Biochemist: The target is a bacterial thiol peroxidase, with this sequence: MTTERTGIITFKGNGLTLLGTPAGVGDKAPSFNVLANDLSPRTLGDYKGKVVIISAVPSLDTGVCDMETRRFNQEAANLGEDVKILTVSCDLPFAQARWCGAAGVQAVETLSDHKDLSFGMAYGVVIKELRLLTRAVFVVDRNGTITHAQIVPEVTTEPDYAGAIAAAKKAI

The starting minibinder is: SLFELMELLDEKLQEGDLKTARIILEFIEEVLENRDDAEYYVERLREILADFKAYRERNPNPDDEAEEDRIARQMEELIAEVAQ

The two are predicted to dock like this:
């Protein structure tokens, strides 16, 4: 069952409502079905054997989302082949591909949840009022267990990069 | 998409849900600030503003007047900035 949750996030100080089932540290990472830039489906199972950092963002077309995705793209080199970094938003796959090309982003994989909100509802990160994902970061270990979970309280602020990266390194 | 956000803005304005409409408008401003094709959206913004003004004339509400003025002004400023 899914409830509306208030009091968790703000956008520029305005309280918003989250939809979906919250996912936290110690939970088995929920399944999802999202689209890659080439429109092929992706599920969590496609990253089996990897530690996965999942960065949920409202839209790559905003300044903070842009900075977050570029920061994780830079960190990917230091994390190596054992860690996969995903940025999930409700942008269309074409828009994500255009953003990646313009930004020079190659290490982070951008994934679109626009079609079904499959990821957003499964992880409890849908903003009811905007019909977009809130800013959140999850780390999933090789066993499919969430080892780091952060919903950023003010959507316009950056997440705890150090915490997410430390969790990912520890899970290697 | 940005067009979906604009349609949602129009919907909330026509419903009188001014709090939600303002939040959506602020997010639209953030997106347009970062796009190089912002001028493609100016005509739709003008249409939404015109429909909102018509809605206000048909549905006067003194309790909402200040907030409605704020939203209309914010949209006018956004349109002017994007159009230049």
């Amino acid at each position: 069952m899914t409830t509306e949750r208030t009091g968790i996030i703000t956008f520029k100080g305005n309280g918003l409502t989250l939809l979906g089932t919250p996912a936290g540290v110690g939970d088995k990472a929920p399944s999802f079905n999202v689209l890659a830039n080439d429109l092929s489906p992706r599920t969590l199972g496609d990253y089996k054997g990897k530690v996965v950092i999942i960065s949920a963002v409202p839209s790559l077309d905003t300044g903070v989302c842009d900075m977050e995705t570029r920061r994780f793209n830079q960190e990917a080199a230091n994390l190596g082949e054992d860690v996969k970094i995903l940025t999930v938003s409700c942008d269309l796959p074409f828009a994500q591909a255009r953003w990646c090309g313009a930004a020079g982003v190659q290490a982070v994989e951008t994934l679109s949840d626009h079609k079904d909100l499959s990821f957003g509802m499964a992880y409890g990160v849908v903003i009811k009022e905007l019909r977009l994902l809130t800013r959140a970061v999850f780390v999933v270990d090789r066993n499919g267990t969430i080892t780091h979970a952060q919903i950023v309280p003010e959507v316009t602020t950056e997440p705890d990069y150090a915490g997410a990266i430390a969790a990912a390194k520890k899970a290697i | 998409s940005l067009f979906e956000l604009m349609e949602l803005l129009d919907e909330k304005l026509q419903e009188g849900d001014l709090k939600t409409a303002r939040i959506i408008l602020e997010f639209i401003e953030e997106v347009l600030e970062n796009r190089d094709d912002a001028e493609y959206y100016v005509e739709r913004l003008r249409e939404i503003l015109a429909d909102f003004k018509a809605y206000r004339e048909r549905n006067p509400n003194p309790d909402d007047e200040a907030e409605e003025d704020r939203i209309a002004r914010q949209m006018e400023e956004l349109i002017a900035e994007v159009a230049q």

Structural biologist: All structures and binding effects here are computed predictions, with no experimental measurements behind them.

Biochemist: What does V31M do?

Structural biologist: The binder's Val31, in helix 2, only grazes target Asp61 and Thr62. The swap is predicted to be neutral, so the parent sequence stays. Methionine rests against Asp61, and binder Asn34 gains a hydrogen bond to that residue's backbone, but these additions apparently count for little.

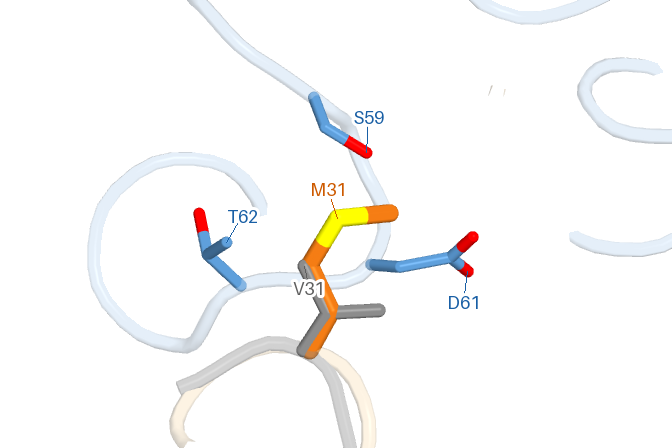
V31M is shown with the old side chain gray, the new one orange, and target Ser59, Asp61 and Thr62 blue. Here and below, any dashes link polar atoms that lie close in one sampled model; only those that persist from model to model count as bonds in the text.

Biochemist: And I24R, in the same helix?

Structural biologist: Ile24 lightly brushes target Glu129 and Leu130. Predicted affinity falls, and isoleucine stays. Arginine hydrogen-bonds to the Glu129 backbone, and binder Ile23 and Glu26 gain contacts, but binder Leu8 loses target Leu130 and Arg131. That loss may outweigh the gains.

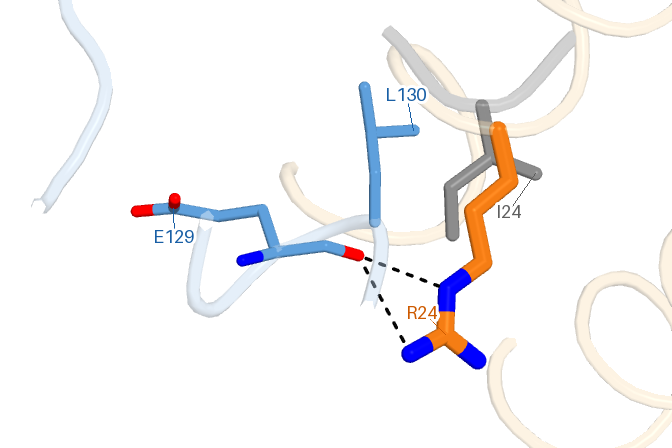
I24R is shown beside target Glu129 and Leu130.

Biochemist: How does E26Y fare?

Structural biologist: Glu26, also in helix 2, makes marginal contact with target Phe11, Lys12 and Asn14. The predicted effect is negative, so the swap is dropped. Tyrosine lies against target Phe11 and Lys12, while binder Leu8 loses target Arg131 and binder Phe27 loses target Leu130. Fitting in the ring may disturb the existing packing.

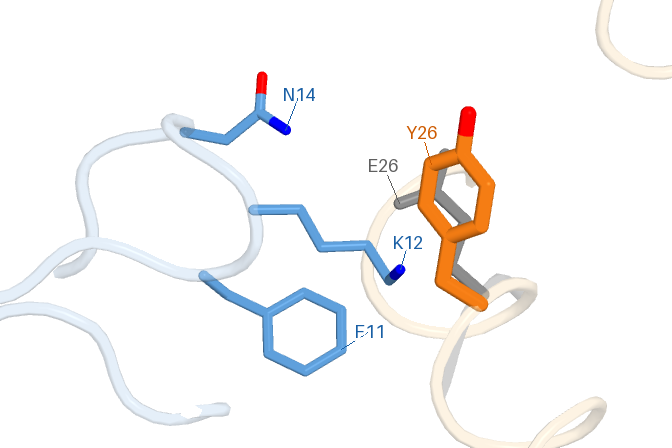
E26Y is shown with target Phe11, Lys12 and Asn14.

Biochemist: What about V31N?

Structural biologist: This replaces the same valine at the fringe of target Asp61 and Thr62. It is predicted to be deleterious and is not kept. Asparagine makes only faint contacts, and binder Glu30 loses Thr62. Since methionine is tolerated, the position may prefer a nonpolar side chain, and asparagine is also a poor helix former.

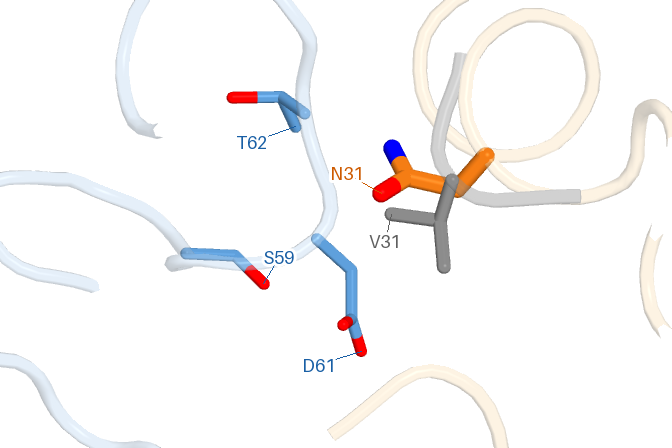
V31N is shown near target Ser59, Asp61 and Thr62.

Biochemist: What happens with L8R+F27L?

Structural biologist: Leu8, in helix 1, lies against target Leu130 and Arg131. Phe27, in helix 2, nestles among target Phe11, Pro58, Thr62, Leu130 and Leu132. Predicted affinity falls, leaving the parent sequence in place. Arg8 keeps Leu130 but brings its positive charge near Arg131, and Leu27 scarcely reaches the mostly hydrophobic patch. Repulsion, lost packing or both could be responsible.

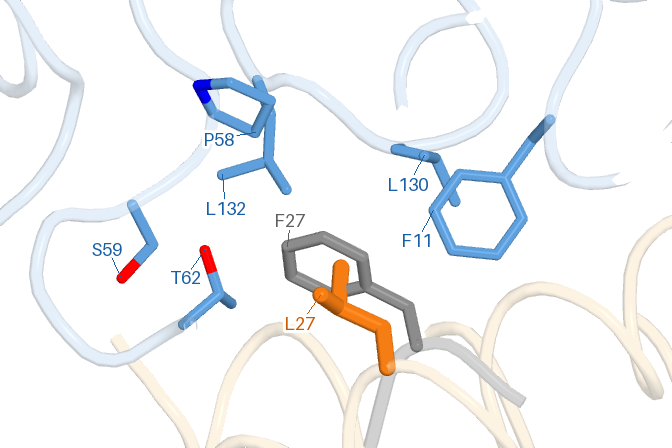
F27L is shown among target Phe11, Pro58, Thr62, Leu130 and Leu132.

Biochemist: And K19R?

Structural biologist: Lys19, in helix 2, has no consistent contact with the target. The swap is predicted to be beneficial, and this candidate becomes the parent sequence. Arginine hydrogen-bonds to the backbone of target Gly15. The charge is unchanged, so the gain probably reflects the reach and hydrogen-bonding geometry of its guanidinium group.

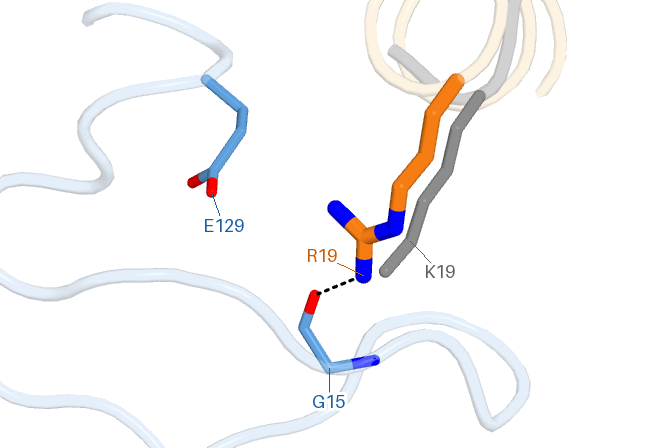
K19R is shown with target Gly15 and Glu129.

Biochemist: What does E30M do?

Structural biologist: Glu30, in helix 2, sits against target Thr62. Predicted affinity rises, so Met30 joins Arg19 in the parent sequence. Methionine keeps Thr62 and adds target Phe11, while binder Asn34 gains a hydrogen bond to the backbone of target Asp61. A flexible, nonpolar side chain likely suits the aromatic Phe11 better than a carboxylate does.

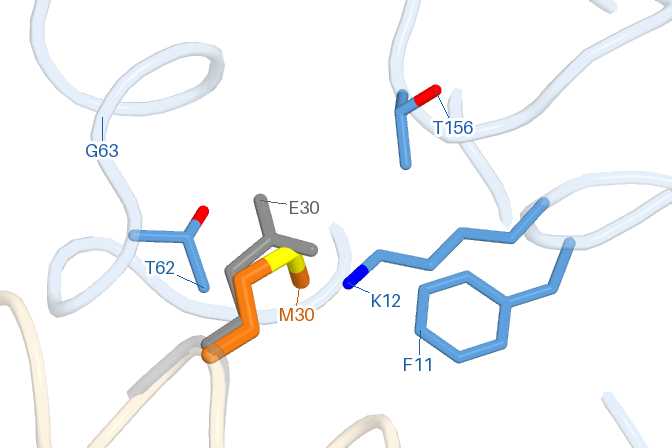
E30M is shown with target Phe11, Lys12, Thr62, Gly63 and Thr156.

Biochemist: How about E4D?

Structural biologist: Glu4, in helix 1, makes no lasting target contact. Predicted affinity is essentially unchanged, and glutamate stays. Aspartate finds no partner either, so shortening this side chain while keeping its charge probably leaves the interface alone.

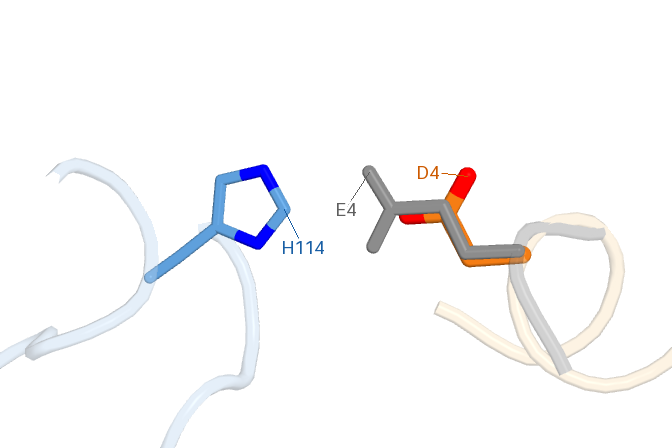
E4D is shown with target His114.

Biochemist: And R35H?

Structural biologist: Arg35, in a binder loop, forms a salt bridge with target Asp61. The swap is predicted to be neutral and is not carried forward. Histidine gives up the bridge, and binder Phe27 and Asn34 lose their packing against target Thr62. The contacts don't explain why this costs so little.

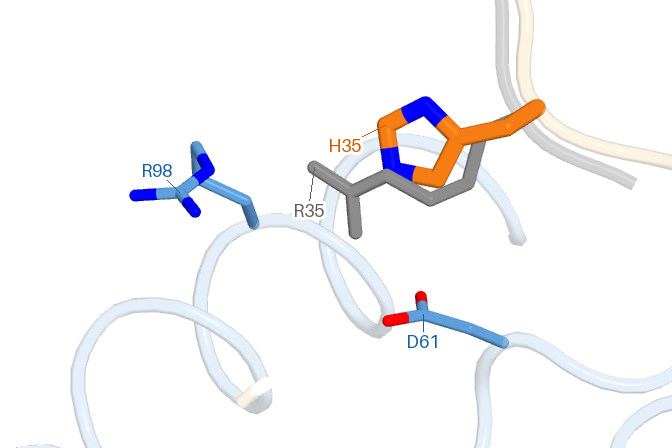
R35H is shown with target Asp61 and Arg98.

Biochemist: What comes of L8I+D51R?

Structural biologist: Leu8 touches target Leu130 and Arg131, while Asp51, in helix 3, has no regular target partner. The predicted effect is negative, so neither swap is kept. Ile8 retains Arg131 but loses Leu130, and Arg51 stays out of the interface. The lost hydrophobic contact is a plausible cause, though the charge reversal could also matter.

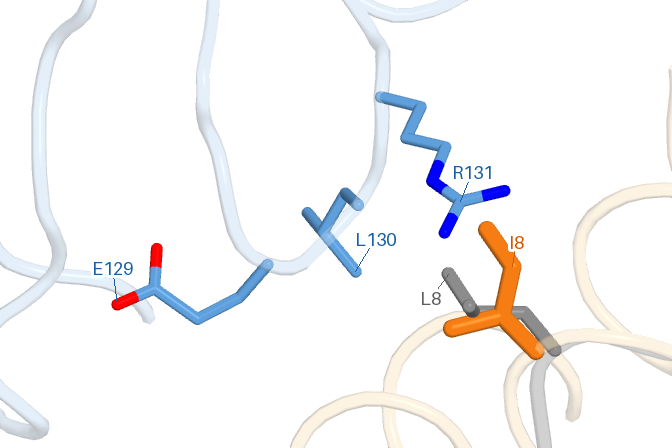
L8I is shown beside target Glu129, Leu130 and Arg131.

Biochemist: How does T20K+N34H fare?

Structural biologist: Both are in helix 2. Thr20 rests against target Glu129, and Asn34 touches target Asp61 and Thr62, hydrogen-bonding to the Asp61 backbone. Predicted affinity falls sharply, and the candidate is dropped. Lys20 loses Glu129. His34 touches target Asp61, Thr62, Gly63 and Asp66 but lacks the hydrogen bond. Binder Leu5 and Leu8 also come away from target Leu130, and Leu8 from Arg131, which suggests the binder shifts. Neither swap can be blamed alone.

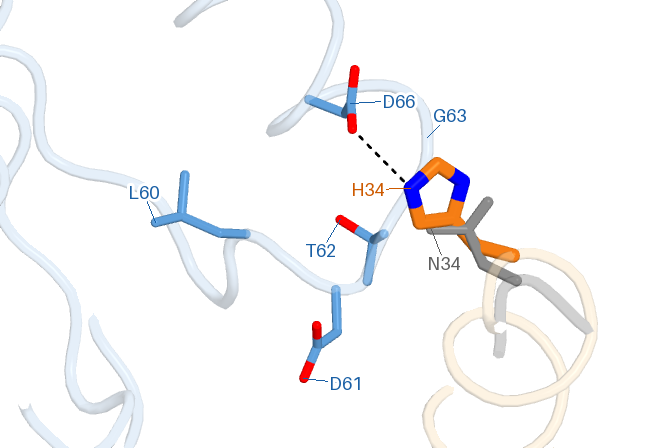
N34H is shown with target Leu60, Asp61, Thr62, Gly63 and Asp66.

Biochemist: What about F27R?

Structural biologist: Phe27 occupies the patch formed by target Phe11, Pro58, Thr62, Leu130 and Leu132. The swap is predicted to be strongly deleterious, so phenylalanine stays. The binder can no longer be placed reliably, leaving no new contacts to interpret. Burying a charge among mostly nonpolar residues is probably too costly.

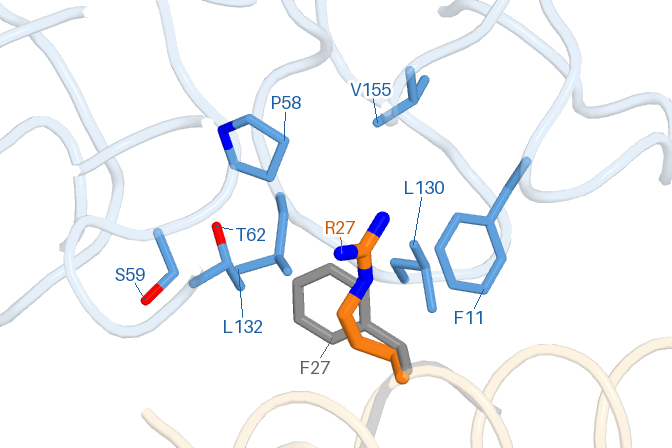
F27R is overlaid on the parent sequence's pose, with target Phe11, Pro58, Thr62, Leu130, Leu132 and Val155.

Biochemist: And F27S?

Structural biologist: It removes the same ring from the same patch. The predicted effect is again strongly negative, and the parent sequence stands. No dependable binding arrangement emerges. Serine is small and uncharged, so losing hydrophobic bulk seems damaging even without an added charge.

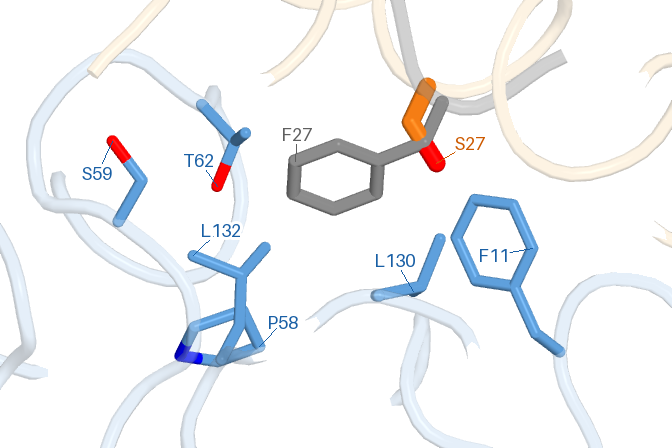
F27S is shown with target Phe11, Pro58, Thr62, Leu130 and Leu132.

Biochemist: What does F27W+N34K do?

Structural biologist: Phe27 fills that patch, and Asn34 contacts target Asp61 and Thr62, with its hydrogen bond to the Asp61 backbone. The pair is predicted to be neutral and is not adopted. Trp27 keeps target Phe11, Pro58, Leu130 and Leu132, exchanging Thr62 for Val155, and binder Glu26 gains a hydrogen bond to target Asn14. Lys34 has no stable partner. A gain at one position might offset a loss at the other.

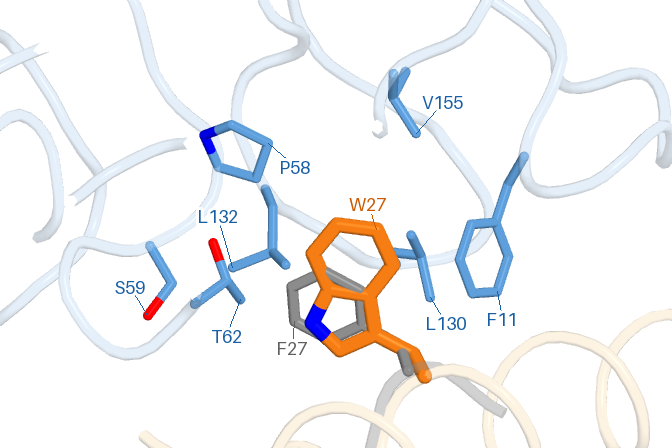
F27W is shown among target Phe11, Pro58, Thr62, Leu130, Leu132 and Val155.

Biochemist: And F27W+N34E?

Structural biologist: Again Phe27 starts in the hydrophobic patch, and Asn34 against target Asp61 and Thr62. The predicted effect is positive, and both swaps enter the parent sequence. Trp27 makes the same contacts as in the previous candidate. Glu34 touches Thr62 and hydrogen-bonds to the backbone of target Gly63, although binder Met30 loses Thr62. These two candidates differ only at position 34, so alongside Trp27, glutamate is favored over lysine, perhaps because it can accept that hydrogen bond. Tryptophan's own contribution is not isolated.

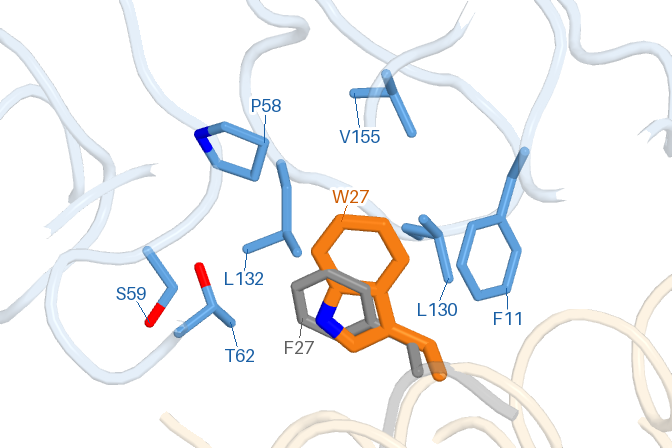
F27W is shown in this candidate with target Phe11, Pro58, Thr62, Leu130, Leu132 and Val155.

Biochemist: Which design is best overall?

Structural biologist: The one carrying K19R+F27W+E30M+N34E. It is predicted to bind far better than the starting design, with a confidently modelled interface. Its sequence is: SLFELMELLDEKLQEGDLRTARIILEWIEMVLEERDDAEYYVERLREILADFKAYRERNPNPDDEAEEDRIARQMEELIAEVAQ

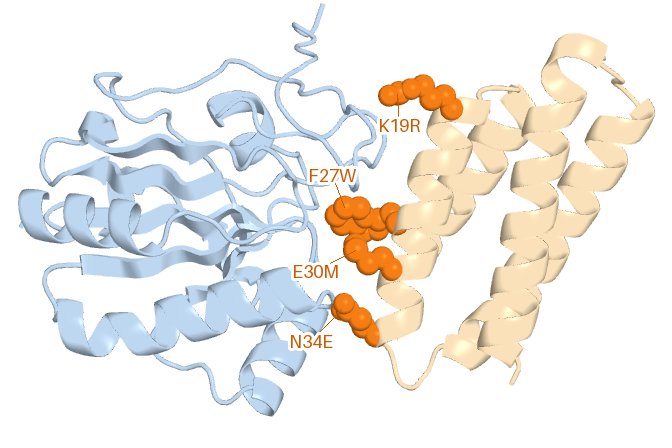
The final complex shows the target in pale blue and the binder in pale orange, with the changed side chains as orange spheres.

Biochemist: So what does this target want from a binder?

Structural biologist: The predictions favor a large aromatic residue at binder position 27, set against target Phe11, Pro58, Leu130 and Leu132, with nonpolar Met30 also covering Phe11. Binder Leu5 and Leu8 extend the hydrophobic contact at Leu130, while binder Thr20 and Ile23 meet target Glu129. On either side, the predictions favor hydrogen bonds to the target's backbone, from Arg19 to Gly15 and from Glu34 to Gly63. The salt bridge from binder Arg35 to target Asp61 appears dispensable.

They disfavor arginine or serine at binder position 27, arginine at 24, tyrosine at 26 and asparagine at 31. They also argue for preserving Leu8's hold on Leu130 and Arg131, because predicted affinity falls in the candidates that loosen it, even when they add contacts elsewhere.